# Mutating a nanobody against an anti-sigma factor antagonist

The target was a bacterial anti-sigma factor antagonist. Its site was a largely helical surface, with hydrophobic side chains lying among small polar and basic ones.

Target sequence: MANISEDFRKLINGLVDQGRTRLVIDMGKTEFMDSSGLGALVSRIAATRANHGDVRLAAPSPQILNLLQITHLDKVFKCFDHVDSAVKSFES

Starting nanobody: QVKLEESGGGLVQAGGSLRLSCAASGSTSGIFFTGWFRQAPGKEREFVADIFRPGDNPYYADSVKGRFTIYRDNYKNTVYLQMNSLKPEDTAVYYCNALDVESARFYWGQGTQVTVSS

Predicted starting complex, target first:
């Protein structure tokens, strides 16, 4: 459980440098996430949306999708099957 | 609708303590995330701490870990940020943020100024 949160933090940091306010998080290496990881996700969405951006999720596993539904976060996150479609979603 | 009211900010000497409060009112049953962010002039809002349901597990930015404590009083619909061992670098406007999962909206308070003098 703790290992997934650490991997998640590395993934978030790996995408922040692309524009500071428009982030794609590749969830393809994420099999499991605890409440600490969800908090980090939500806090990043809050921060980017306050600065006219967003955080979008790519390739979430079925386990991650179920976690979003159970926590009612499926209405908050924009999810994409692939990284390239998530990146393209920021183009108007 | 959800409304957030921050309080507890002020001027304090380095090494001192403050406790911030974020009181939520309105339709609060859907609030599953409450967090504290801060913003110094000319910088982006940065994450400080949050508390997330279920489980009420807190999470902290590395810069405040060990010095700040976030906790919730469900009876009062209030989230607190206890700030100890304050440094001049902690000077910022502190904003409370909540996610209401029913509306899928984030709500922000007006901010409360924290100034830490050396």
């Amino acid at each position: 459980m703790a290992n997934i949160s650490e991997d998640f933090r590395k993934l978030i940091n790996g995408l922040v440098d692309q524009g500071r306010t428009r982030l794609v998080i590749d969830m393809g290496k994420t099999e499991f996430m605890d409440s600490s990881g969800l908090g980090a996700l939500v806090s990043r969405i809050a921060a980017t949306r306050a600065n006219h951006g967003d955080v979008r999720l790519a390739a979430p596993s079925p386990q991650i999708l179920n976690l979003l539904q159970i926590t009612h976060l499926d209405k908050v996150f924009k999810c994409f099957d692939h990284v390239d479609s998530a990146v393209k979603s920021f183009e108007s | 609708q959800v409304k957030l009211e921050e309080s507890g900010g002020g001027l304090v000497q380095a090494g001192g303590s403050l406790r911030l409060s974020c009181a939520a009112s309105g339709s609060t049953s859907g609030i599953f995330f409450t967090g504290w962010f801060r913003q110094a002039p000319g910088k982006e809002r940065e994450f400080v701490a949050d508390i997330f349901r279920p489980g009420d597990n807190p999470y902290y930015a590395d810069s405040v870990k060990g010095r700040f404590t976030i906790y919730r009083d469900n009876y009062k619909n209030t989230v607190y940020l206890q700030m100890n061992s304050l440094k001049p670098e902690d000077t910022a406007v502190y904003y409370c943020n909540a996610l209401d999962v029913e509306s899928a909206r984030f709500y922000w308070g007006q901010g409360t100024q924290v100034t830490v003098s050396s």

Structures and binding outcomes alike were computed, not measured, and may be mistaken. Numbering runs sequentially along each chain, without an antibody scheme. Mutations always refer to the binder, and each mutant was built on and compared with the best design so far.

## 1. N57Y/L99V

The predicted binding call for N57Y/L99V was a large loss. N57, in CDR2, had grazed target S35, while L99, in CDR3, had packed against target V76. The mutant had no reliable pose. Valine may have been too short, or tyrosine too bulky.

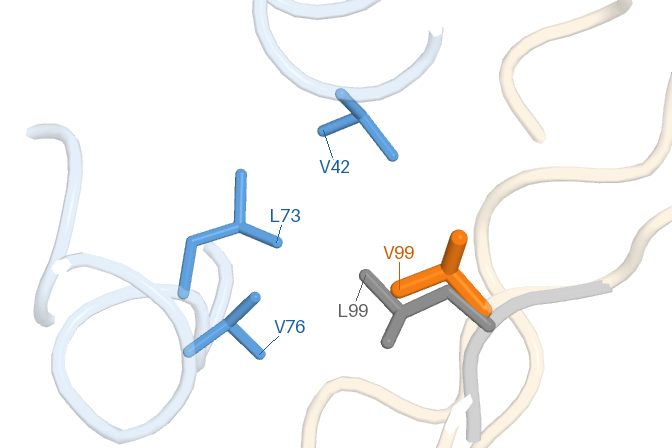
L99V on the earlier pose near target V42, L73 and V76, with old side chains gray, new ones orange and target residues blue. These views use one predicted model apiece and draw its polar contacts as dashes; a bond that most other predictions lack is treated as absent in the text.

## 2. F32L/L99N

With F32L/L99N, predicted affinity worsened sharply. F32, in CDR1, had rested against target H72, and no dependable complex emerged without it and L99. Asparagine's polar amide probably made a poor partner for target V76.

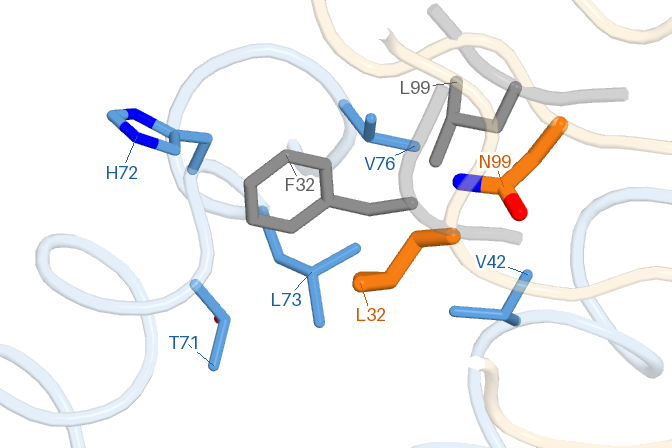
F32L and L99N near target V42, H72, L73 and V76.

## 3. F52I/V101T

F52I/V101T strengthened predicted binding. In CDR2, F52 had contacted target L38, G39 and L73; the smaller isoleucine met S35 and G39, and binder F32 picked up target L38. In CDR3, threonine, shaped much like valine, kept the contact with target H72. Repacking may have helped, though neither mutation was isolated. Both were carried forward.

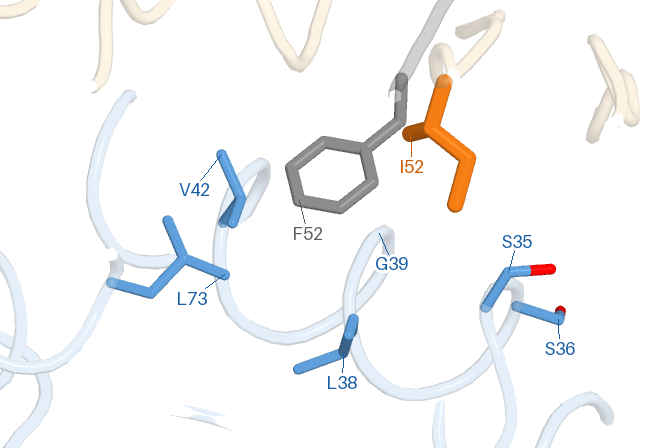
F52I near target S35, L38, G39 and L73.

## 4. Y59L/L99G

The modelled grip of Y59L/L99G loosened greatly. Y59, in CDR2, had lain against target R9, and L99 by now touched target V42 and V76. The pose became uncertain, plausibly because glycine left those valines uncovered.

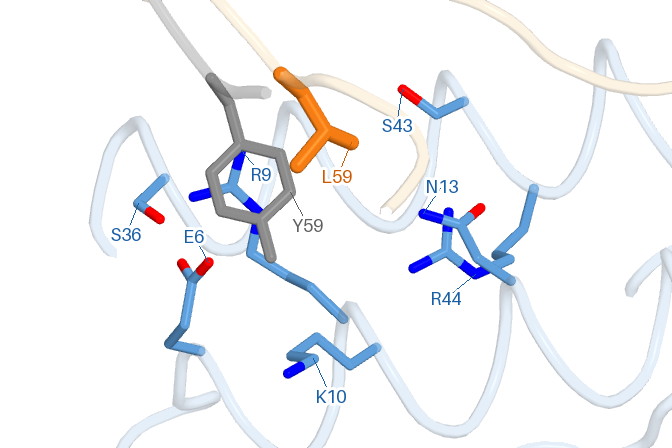
Y59L near target R9, N13 and S36.

## 5. P54V/L99V

With P54V/L99V installed, the nanobody was predicted to be an inferior binder, and its placement was unreliable. P54, in CDR2, had made no lasting target contact. Suspicion again fell on shortening L99, although losing proline could also have relaxed the loop.

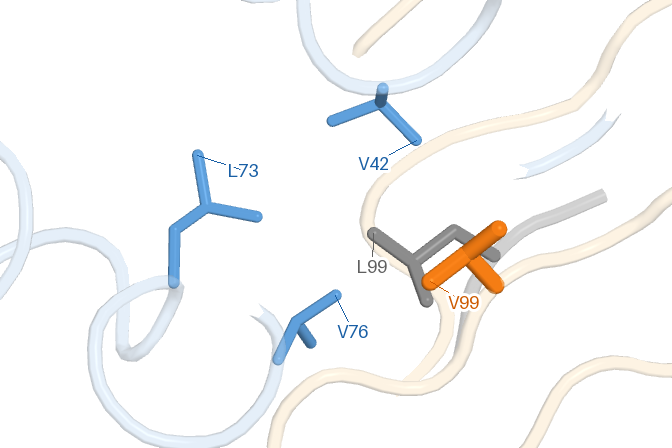
L99V near target V42, L73 and V76.

## 6. N97R/F106Y

The computed call for N97R/F106Y was a large loss. In CDR3, N97 had brushed target A46, while F106 had covered target V42, I45, A46 and V76. No convincing pose remained. A long charged arginine or an added hydroxyl could each have disturbed this nonpolar patch.

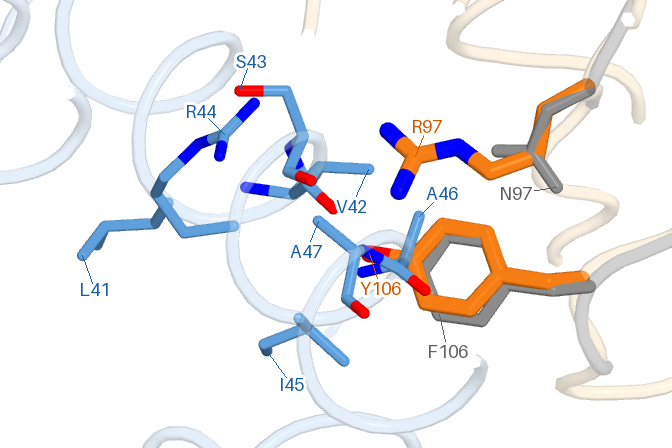
N97R and F106Y on the earlier pose near target V42, I45 and A46.

## 7. L99W/F106Y

Expected affinity fell steeply with L99W/F106Y, leaving no trustworthy pose. Both original residues had packed against target V42 and V76. Tryptophan is hydrophobic but much larger than leucine, so crowding was a possible cause.

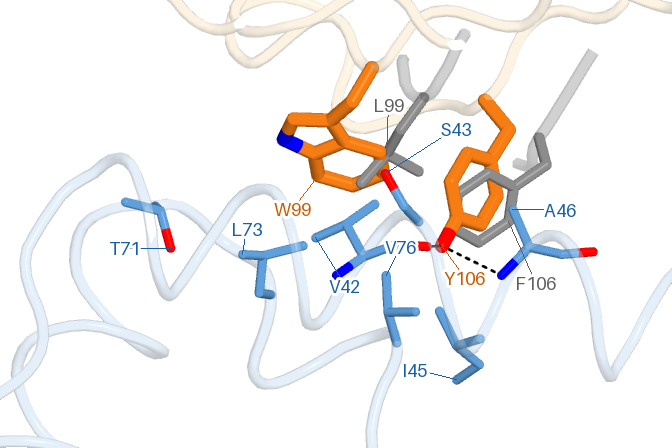
L99W and F106Y near target V42, I45, A46 and V76.

## 8. P54A/L99K

P54A/L99K greatly weakened predicted binding, and the complex could not be placed with confidence. P54 had offered no stable contact to lose. Lysine put a charge where leucine had met target V42 and V76, probably a costly exchange.

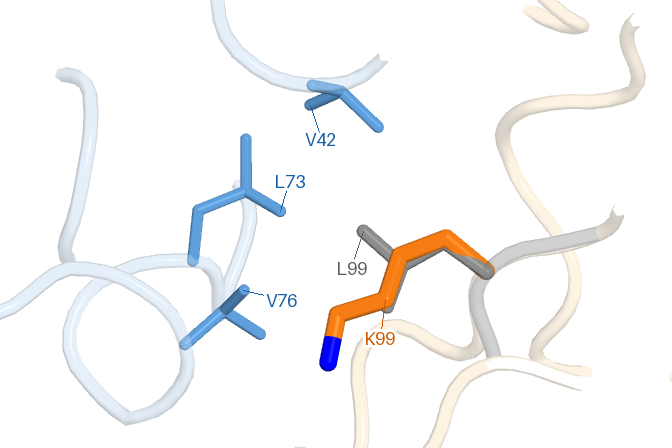
L99K on the earlier pose near target V42, L73 and V76.

## 9. D56G/S103T

The predicted grip of D56G/S103T tightened. Neither position 56 in CDR2 nor 103 in CDR3 touched the target consistently, before or after, so contacts did not explain the gain. Both mutations were kept.

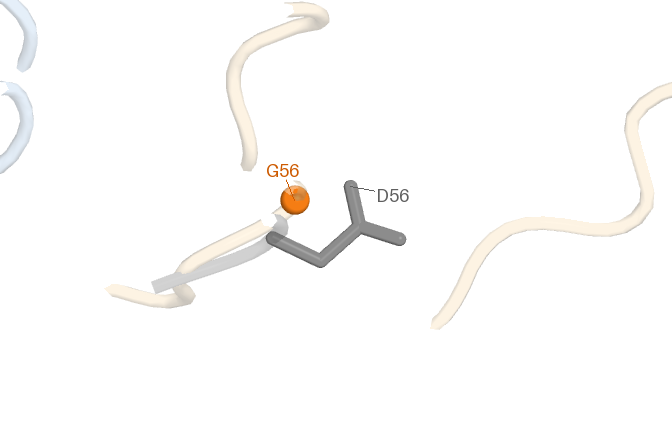
D56G, with no target residue close enough to draw.

## 10. F33G/Y59H

With F33G/Y59H, the model gave an inferior binder. F33, in CDR1, had packed against target V42 and S43, whereas glycine held no contact. Histidine at 59 met target S36 in place of R9. Either the lost packing or the shifted contact could have been responsible.

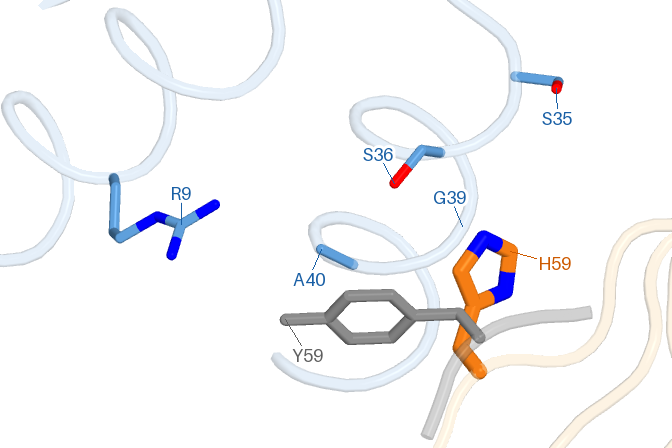
Y59H near target R9, S35 and S36.

## 11. A104N/F106Y

The predicted call for A104N/F106Y was a large loss. A104, in CDR3, had touched target K75, and F106's contacts now included target R49. For the third time, a mutant bearing F106Y lacked a credible pose, suggesting that the hydroxyl was poorly accommodated.

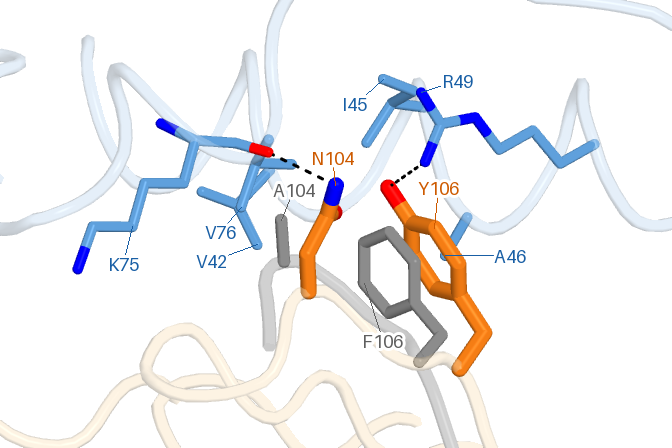
A104N and F106Y near target V42, I45, R49 and K75.

## 12. I52S/N57Q

Computed affinity worsened with I52S/N57Q. Isoleucine had packed against target S35; serine only skimmed S35 and G39. Glutamine, replacing an asparagine with no persistent contact, grazed target R9 and S36. Binder F32 and F47 gained target V42 and R44 respectively, but binder F33 lost both its partners. Serine may have been too small to keep the interface seated.

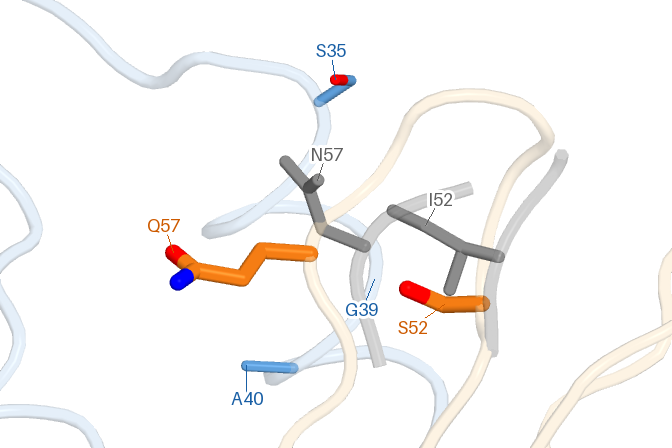
I52S and N57Q near target S35, G39 and A40, with the old binder laid onto the new pose.

## 13. L99S/F106I

L99S/F106I weakened modelled binding severely, and no reliable pose was found. Both side chains that had covered target V42 and V76 shrank, and one became polar, probably leaving too little hydrophobic surface.

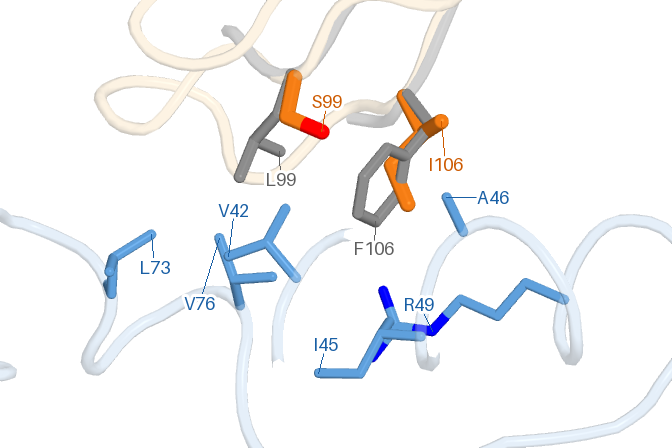
L99S and F106I on the earlier pose near target V42, I45 and V76.

## 14. F33M/N57E

The expected grip of F33M/N57E loosened. Methionine kept target V42 but lost S43, and glutamate at 57 found no steady partner. Binder F47 and T101 gained packing against target R44 and L73 respectively, and binder Y59 hydrogen-bonded to target N13. The contacts did not clearly explain the loss.

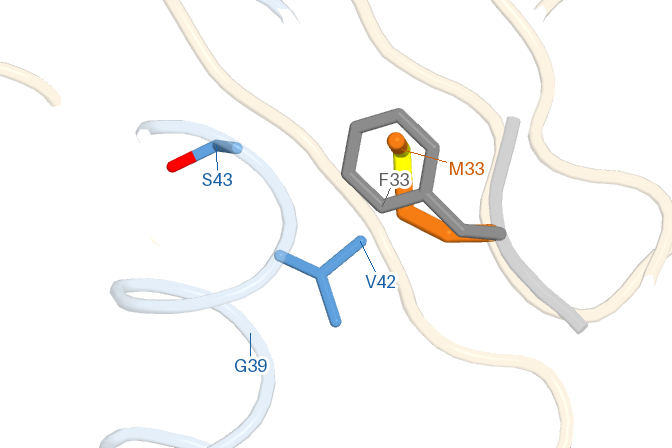
F33M near target G39, V42 and S43.

## 15. F33I/L99W

With F33I/L99W installed, the nanobody was predicted to be a far inferior binder, with no dependable pose. Both original side chains had touched target V42. Tryptophan may again have crowded that area, though isoleucine's share was unknown.

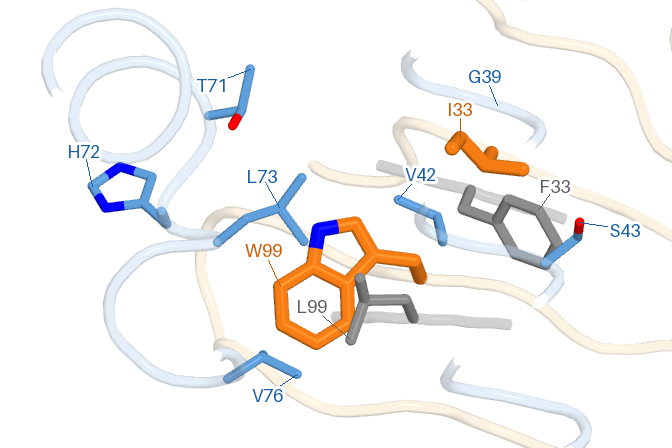
F33I and L99W near target V42, S43 and V76.

## 16. F33H/F106L

The modelled call for F33H/F106L was a large loss. Histidine kept target V42 and S43, but leucine held only target I45 and A46, giving up V42, R49 and V76. Binder F32 gained target V42, while binder F47 lost target S43. Leucine apparently could not match the ring's coverage, and histidine's polarity may have added to the cost.

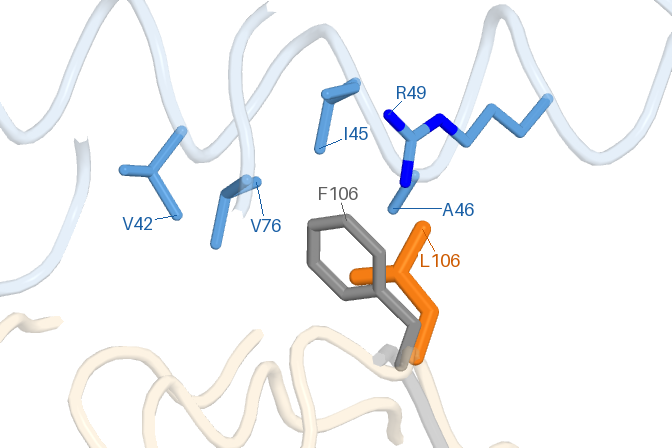
F106L near target V42, I45, A46, R49 and V76.

## 17. F33A/N57P

Predicted affinity improved greatly with F33A/N57P. Alanine retained target V42 while releasing S43. Position 57, previously without a steady contact, now hydrogen-bonded through its backbone to target S35 and to the backbone of S36. Binder Y59 gained a hydrogen bond to target S5 and packing against S5 and F8, although binder F106 and W108 lost target V76 and A50 respectively.

Proline restricts the backbone and may have held its carbonyl ready for bonding, while alanine may have allowed a closer approach. Neither could be credited alone, and both were carried forward.

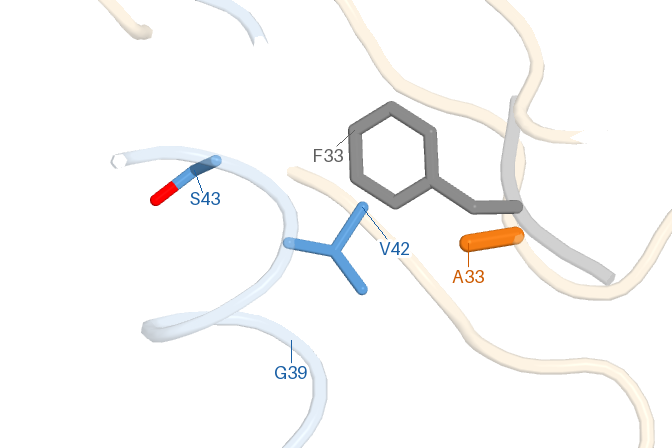
F33A near target G39, V42 and S43.

## 18. G30S/R53M

G30S/R53M greatly weakened predicted binding. Neither position 30 in CDR1 nor 53 in CDR2 had lasting target contacts, before or after. Yet binder A33 lost target V42, binder D50 lost target G39, and binder E44 lost its salt bridge to target R20. New packing by binder E44, I52 and W108 evidently did not compensate, and the effect seemed indirect.

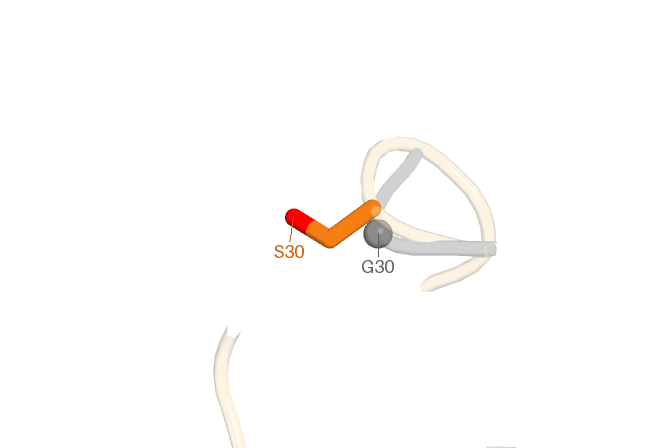
G30S, with no target residue close enough to draw.

## 19. R53M/E102S

The computed grip of R53M/E102S loosened greatly. Position 102, in CDR3, also lacked steady target contacts before and after. The same three interactions disappeared, although binder F106 and W108 regained target V76 and A50. The shared R53M was the likely cause, perhaps because arginine had supported the loop's shape.

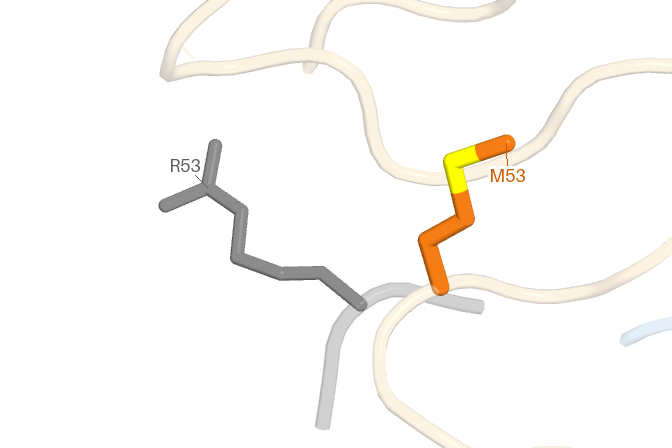
R53M, with no target residue close enough to draw.

## What this target wants from a binder

The best design was mutant 17, carrying F33A/F52I/D56G/N57P/V101T/S103T. It had a confidently modelled interface and was predicted to bind far better than the starting nanobody.

Final sequence: QVKLEESGGGLVQAGGSLRLSCAASGSTSGIFATGWFRQAPGKEREFVADIIRPGGPPYYADSVKGRFTIYRDNYKNTVYLQMNSLKPEDTAVYYCNALDTETARFYWGQGTQVTVSS

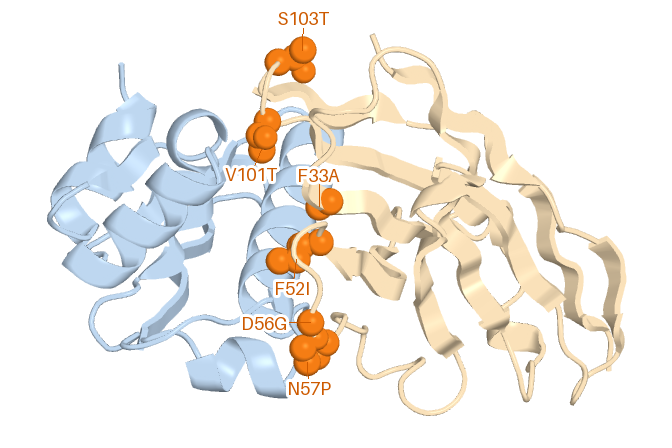
The final complex, with the target pale blue, the binder pale orange and side chains that differ from the start as orange spheres.

The predictions favored a closely fitted hydrophobic center: binder L99 against target V42 and V76, and binder F106 across target V42, I45, A46 and R49. Every mutant altering either fared worse, though each carried a second mutation. Binder F32 added aromatic packing on target V42, T71 and L73, and framework F37 covered target S43, A46 and A47.

Beside this center, the predictions favored compact nonpolar residues in combination: alanine at 33, isoleucine at 52 against target S35 and L38, and proline at 57 with its backbone bonded to target S35 and S36. Binder Y59 supplied both a ring for packing and a hydrogen bond to target S5. Framework charges completed the rim, with binder E44 and K65 pairing with target R20 and D7.

The predictions argued against shrinking, enlarging or adding polarity to binder L99, against tyrosine or aliphatic residues at 106, and against methionine in place of R53, even though that arginine made no steady contact with the target.